The target is an ASCH domain-containing protein from a Verrucomicrobiota bacterium.

Target sequence: MRTFLRRSKDATLAFTARVASNRWLKGIGEMTELSIDTKRRRVRVRLELLGEAEPIEVDITKYSLKNKESAARLTIEEATASREWLAVALREFVVGRTIDLPAKAGTLLKLLT

Starting binder sequence: SELRELARLFRSRRDRRRVFVILRLVSIIAAALGEAGDEDADESVEYVERRARRIARRFGRRMERFVRRHAS

Folding the sequences together gives this model.
């Protein structure tokens, strides 16, 4: 029962993120696959960019998410990519770094009132 | 070294553009993952885009500092 709700939420988040990505990519390329598995904490992405013959694949194989009062802390712990230049960039700028995800404005208002 | 190879990538306008594209997409995914951990999450596209923009600026600033440090 809880597994069904999690899978539905995962699918909705993946759809929303893919739509947002494709709006941003308009004229540049297309995200052809996005899957989010919050139980296993994995994400898989497939991209097709204009001017690139081969698709680009990114696989977040491990992440952690810690929720605190009014914020969340996300750490992408392991990621692989189908292109070496991308794998290097992910390792240098993304992997192992904590991202603070601020609370939504509506949630913060509830806490203050 | 990996750092020298990365600095070489940032010399090319095309390769810098490719790196920024991918890191922006990682930012959108990170924003969505933040929604997955919040029981009261707003899953609208506009909200994810706004959150992702903030994350992308952080990555962008980090990359700019890296480029300045290793430009020679």
């Amino acid at each position: 029962m809880r597994t069904f709700l999690r899978r539905s939420k995962d699918a909705t988040l993946a759809f929303t993120a893919r739509v947002a990505s494709n709006r941003w990519l308009k004229g540049i390329g297309e995200m052809t696959e996005l899957s989010i598995d919050t139980k296993r904490r994995r994400v898989r992405v497939r991209l097709e960019l204009l001017g690139e013959a081969e698709p680009i694949e990114v696989d977040i194989t491990k992440y952690s998410l810690k929720n605190k009062e009014s914020a969340a802390r996300l750490t992408i712990e392991e990621a692989t990519a189908s292109r070496e230049w991308l794998a290097v960039a992910l390792r240098e700028f993304v992997v192992g770094r904590t991202i603070d995800l601020p609370a939504k404005a509506g949630t913060l208002l509830k806490l203050l009132t | 070294s990996e750092l020298r190879e990365l600095a070489r990538l940032f010399r090319s306008r095309r390769d810098r553009r490719r790196v920024f594209v991918i890191l922006r997409l990682v930012s959108i995914i990170a924003a969505a993952l933040g929604e997955a951990g919040d029981e009261d999450a707003d899953e609208s596209v506009e909200y994810v885009e706004r959150r992702a923009r903030r994350i992308a600026r952080r990555f962008g600033r980090r990359m700019e500092r890296f480029v300045r440090r290793h430009a020679s």

Every structure and every effect on binding described here comes from computation, not experiment.

## Design 1: L25A

L25A, in the binder's second helix, is predicted to be beneficial. Binder Leu25 lies against target Ser21, Trp24, Leu25, Met31 and Leu47, whereas alanine only grazes Ser21 and Met31. Nearby, binder Arg17 gains contact with target Ile28, and binder Val21 with target Leu25. Leucine may be too bulky to let the helix settle here. This design becomes the baseline.

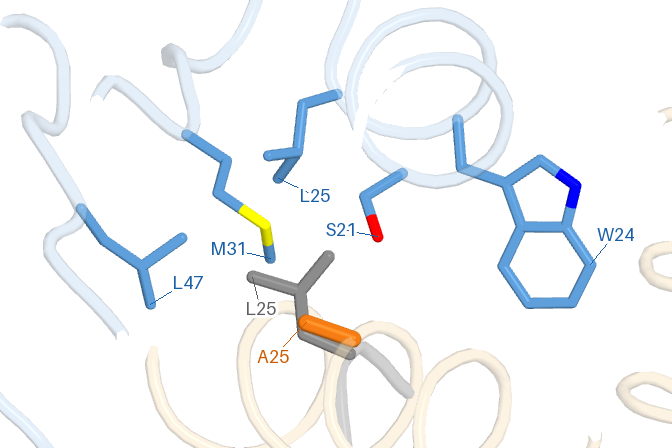
L25A beside target Ser21, Trp24, Leu25, Met31 and Leu47, with the old side chain gray, the new one orange and target residues blue. In every panel, a dashed line is a polar contact in that particular model; the text follows the consensus of the predictions, so the two can differ.

## Design 2: A41Y, E43S, A52V and R62F

Together, A41Y, E43S, A52V and R62F are predicted to be strongly deleterious. In the baseline's loop, Ala41 brushes target Lys104, while Glu43 touches target Thr12 and makes a backbone hydrogen bond to target Thr16. In the third helix, binder Ala52 meets target Trp24, and binder Arg62 meets target Phe93 and Arg97. The variant cannot be placed reliably on the target, so its contacts are unknown and no single change can be blamed. The baseline stands.

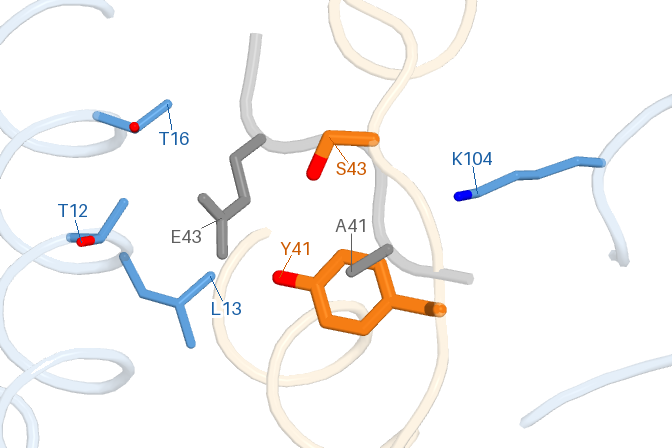
E43S and A41Y, laid onto the baseline's pose, with target Thr12, Leu13, Thr16 and Lys104.

## Design 3: G34M

G34M, late in the second helix, comes out ahead in the prediction. Glycine, lacking a side chain, scarcely reaches target Leu65 and Leu101. Methionine extends to Ala72 and Leu74 on a target strand and rests against Leu101. Its flexible, nonpolar side chain probably fills vacant hydrophobic space, and methionine also generally suits a helix better than glycine. G34M joins L25A in the baseline.

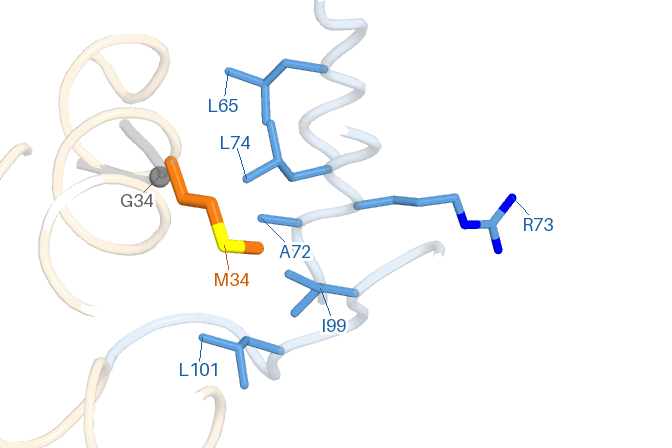
G34M among target Leu65, Ala72, Leu74, Ile99 and Leu101.

## Design 4: D38L

D38L, in the loop after the second helix, is predicted to be neutral. Both residues hydrogen-bond to target Lys9 through their backbone, an interaction that needs no particular side chain. The change is not adopted.

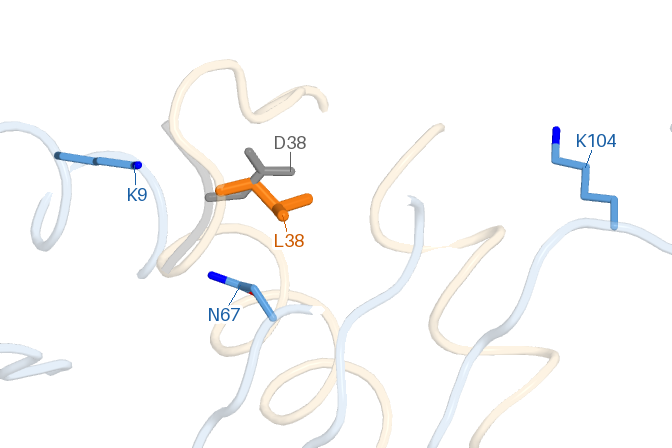
D38L with target Lys9, Asn67 and Lys104.

## Design 5: I28L, E35D, A41E and R62F

The combination of I28L, E35D, A41E and R62F falls far behind in the prediction. In the second helix, binder Leu28 keeps isoleucine's contacts with target Ala20, Ser21 and Trp24 but loses Ala17. Shortening binder Glu35 to aspartate gives up target Leu13. In the loop, binder Glu41 meets target Lys104 more fully than alanine does, while the backbone hydrogen bonds from binder Asp38 and Asp40 disappear. Binder Phe62 removes a positive charge beside target Arg97 but loses target Phe93.

R62F also appears in Design 2, but it is never tested alone, so its role is unresolved. None of these changes is kept.

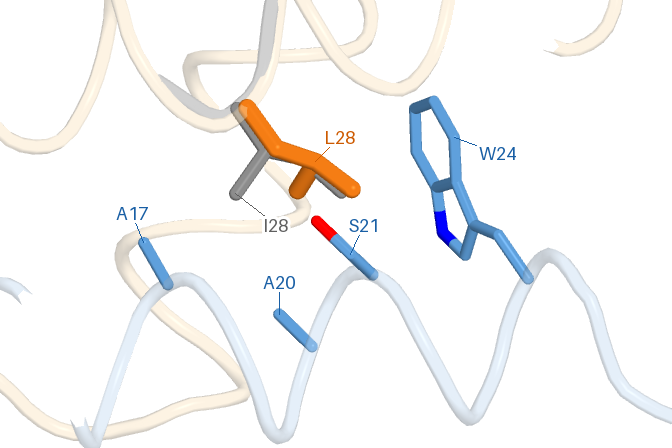
I28L with target Ala17, Ala20, Ser21 and Trp24.

## Design 6: E49H

E49H, in the third helix, is predicted to be harmful. Binder Glu49 touches target Ala20 and forms a salt bridge with target Arg23. Histidine touches both, reaches target Trp24 and hydrogen-bonds to the Ala20 backbone, but the salt bridge is gone. The added contacts apparently do not make up for the lost charge pairing. Glu49 stays.

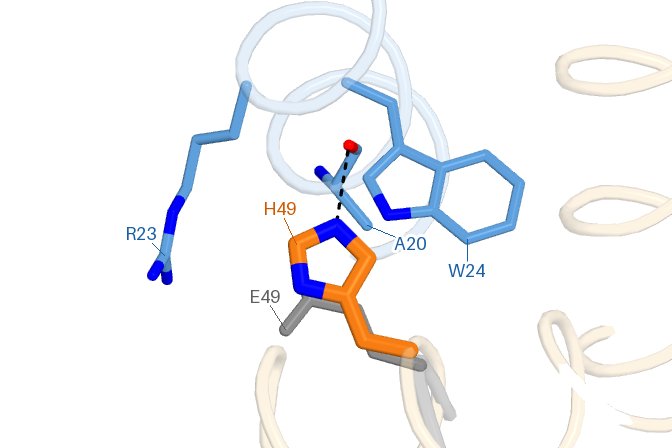
E49H beside target Ala20, Arg23 and Trp24.

## Design 7: E43K

Reversing a loop charge with E43K leaves the prediction about level. Lysine loses glutamate's contacts with target Thr12 and Leu13 but preserves the backbone hydrogen bond to target Thr16, and binder Ala32 picks up Leu13. A negative charge seems dispensable here. The baseline is unchanged.

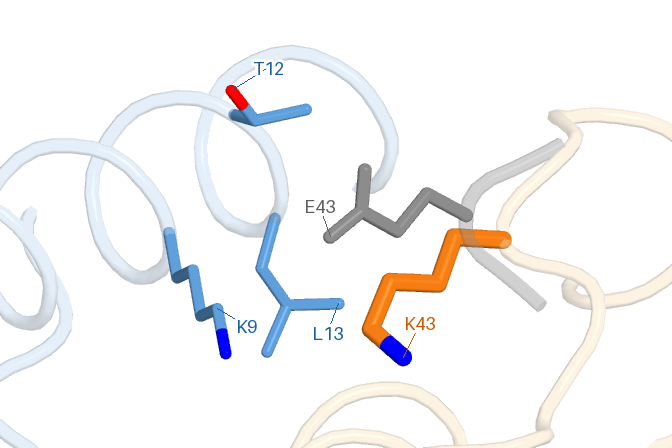
E43K with target Lys9, Thr12 and Leu13.

## Design 8: R51K

R51K, in the third helix, is predicted to be harmless. Like arginine, lysine lies along target Leu101, but it drops the hydrogen bond to the backbone of target Pro102. That bond appears to contribute little. With nothing gained, Arg51 stays.

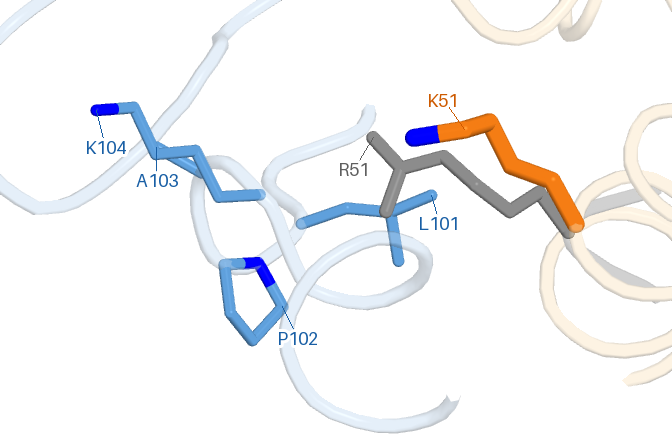
R51K beside target Leu101, Pro102, Ala103 and Lys104.

## Design 9: R53W

R53W, also in the third helix, comes out even in the prediction. Old and new side chains both rest against target Trp24, and the aromatic ring finds no further partner. The baseline keeps arginine.

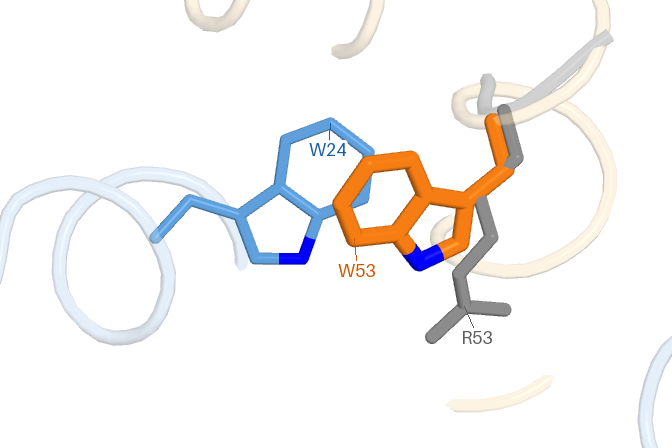
R53W next to target Trp24.

## Design 10: A36N

The predicted effect of A36N, near the end of the second helix, is neutral. Its backbone hydrogen bond to target Lys9 survives. Elsewhere, the binder's loop loses hydrogen bonds while binder Leu3 and Ile22 gain target Glu92 and Ile56, respectively, and these shifts may offset each other. The change is set aside.

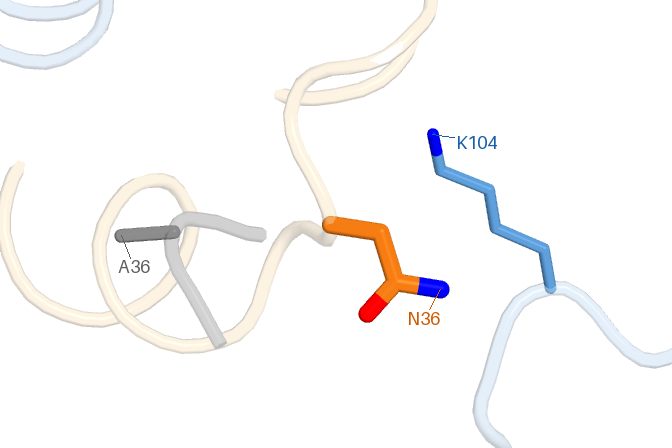
A36N with target Lys104, the old binder laid onto the new pose.

## Design 11: R51Y

R51Y comes out behind in the prediction. Tyrosine retains both the contact with target Leu101 and the hydrogen bond to the backbone of target Pro102, so its own contacts do not explain the result. The binder's loop loses contacts with target Lys9, Thr12 and Leu13, but similar losses are tolerated with E43K. Since lysine is harmless at position 51, the site may prefer a flexible, positive side chain to a rigid ring. Arg51 is retained.

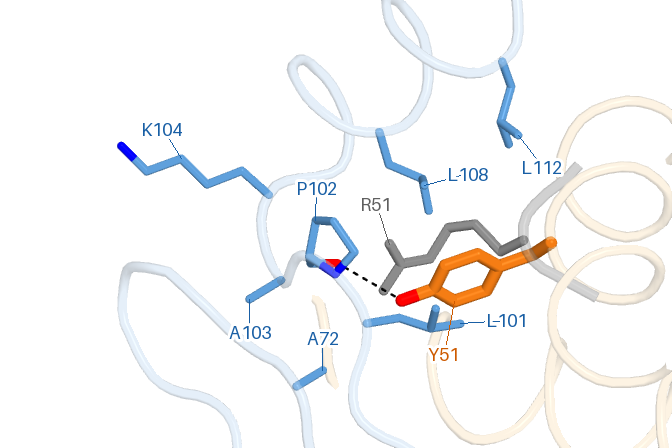
R51Y among target Ala72, Leu101, Pro102, Lys104, Leu108 and Leu112.

## Design 12: D40W

D40W, in the loop, is predicted to be neutral. Binder Asp40 makes a backbone hydrogen bond to target Lys104 and a salt bridge with target Lys110, whereas tryptophan only skims Lys104. A new salt bridge between binder Asp42 and target Lys104 may compensate. The baseline remains as it is.

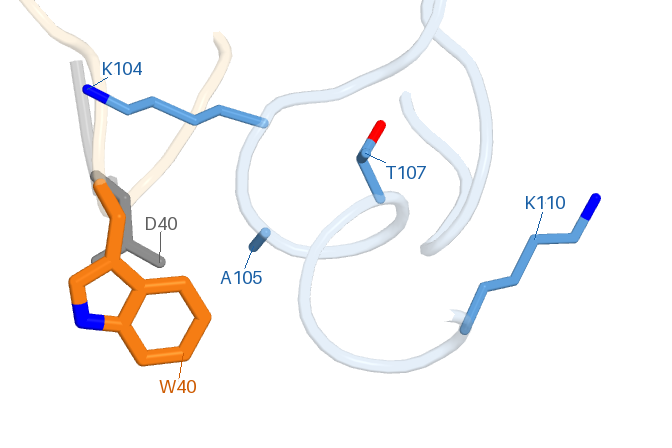
D40W with target Lys104, Ala105, Thr107 and Lys110.

## Design 13: L9R, G37E, D38L and E43L

Together, L9R, G37E, D38L and E43L are predicted to be strongly beneficial. In the first helix, binder Arg9 takes over leucine's contact with target Trp85, which binder Leu6 and Asp15 now also reach. At the end of the second helix, binder Glu37 keeps glycine's backbone hydrogen bond to target Asn67, adds a salt bridge with target Lys9 and leans on target Leu65.

In the loop, binder Leu38 trades the backbone bond to target Lys9 for contact with target Ser70 and Ala71. Binder Leu43 loses target Thr12 but keeps Leu13 and the bond to Thr16.

The new charge pair and nonpolar contacts are plausible contributors, but no change can be credited individually. D38L alone is neutral in Design 4, so any benefit from it probably depends on its companions. All four changes enter the baseline.

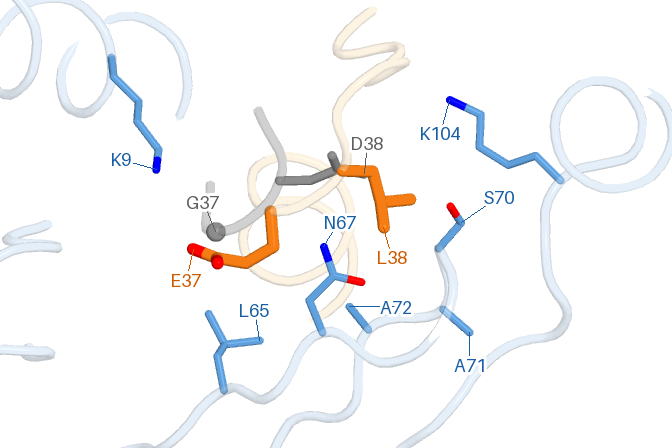
D38L and G37E with target Lys9, Leu65, Asn67, Ser70 and Ala71.

## Design 14: E46D

E46D, in the third helix, comes out level in the prediction. Glutamate hardly reaches target Arg23, while aspartate forms a salt bridge with it. However, binder Glu37 loses its bridge to target Lys9 and binder Leu38 loses target Ser70, possibly cancelling the gain. Glu46 stays.

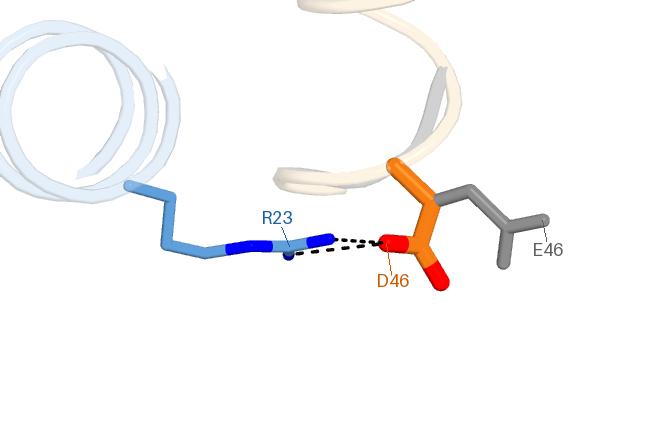
E46D beside target Arg23.

## Design 15: A30L

A30L, in the second helix, is predicted to be deleterious. Alanine lightly touches target Leu74 and Ile99, whereas leucine presses against the target strand at Leu74 and Ile76. Farther away, binder Phe20 and Val21 gain target Trp24, but binder Leu6 and Asp15 lose target Trp85. The extra bulk may shift the helix at a cost to the wider interface. The baseline keeps Ala30.

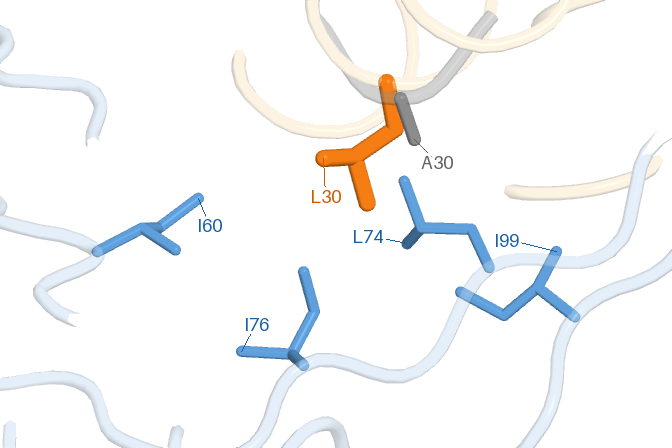
A30L among target Ile60, Leu74, Ile76 and Ile99.

## Design 16: M63T

M63T, in the third helix, is predicted to be harmless. The smaller threonine still reaches target Phe93, suggesting that this contact does not need methionine's length. The change is not carried forward.

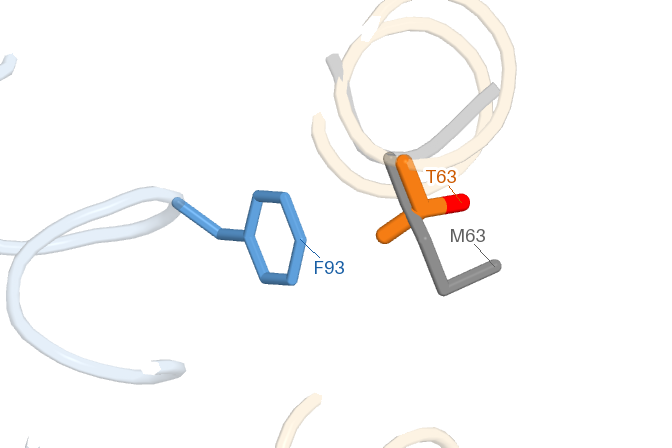
M63T next to target Phe93.

## The resulting binder

Design 13 is the best overall and comes out far ahead of the starting binder in the prediction. It carries L9R, L25A, G34M, G37E, D38L and E43L.

Final sequence: SELRELARRFRSRRDRRRVFVILRAVSIIAAALMEAELEDADLSVEYVERRARRIARRFGRRMERFVRRHAS

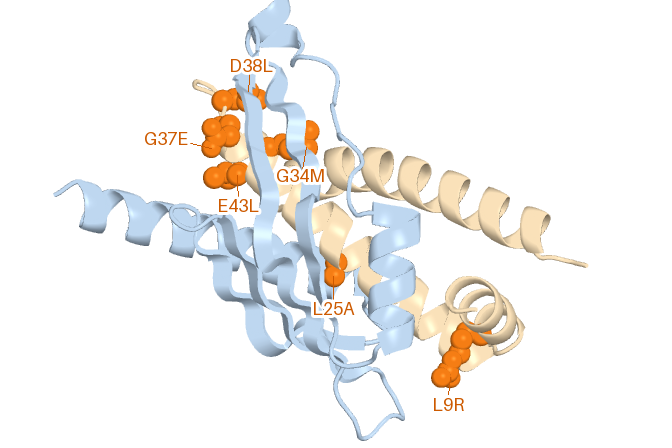
The whole final complex, with the target pale blue, the binder pale orange and side chains that differ from the start as orange spheres.

## What this target wants

The predictions favor a second helix whose nonpolar face is sized to fit the target. Binder Val21, Ile22, Ile28, Ile29 and Leu33 supply much of that face in the model, although none is tested alone. Alanine is preferred to leucine at binder positions 25 and 30, while position 34 benefits from a long hydrophobic side chain reaching target Ala72, Leu74 and Leu101. On the flanking helices, binder Leu6 and Arg9 cover target Trp85, and binder Phe10, Met63 and Phe66 surround target Phe93.

Around this core, the predictions favor an acidic residue at binder position 49, facing target Arg23, and arginine or lysine at binder position 51. They also favor binder Arg9, Glu37, Leu38 and Leu43 as a set, with Glu37 paired to target Lys9. Binder positions 36, 40, 46, 53 and 63 each tolerate the replacement tried, without benefit.

The predictions argue against extra bulk at binder positions 25 and 30, losing the salt bridge at 49, and tyrosine at 51. They also strongly disfavor both combinations containing R62F, although the changes responsible remain unidentified.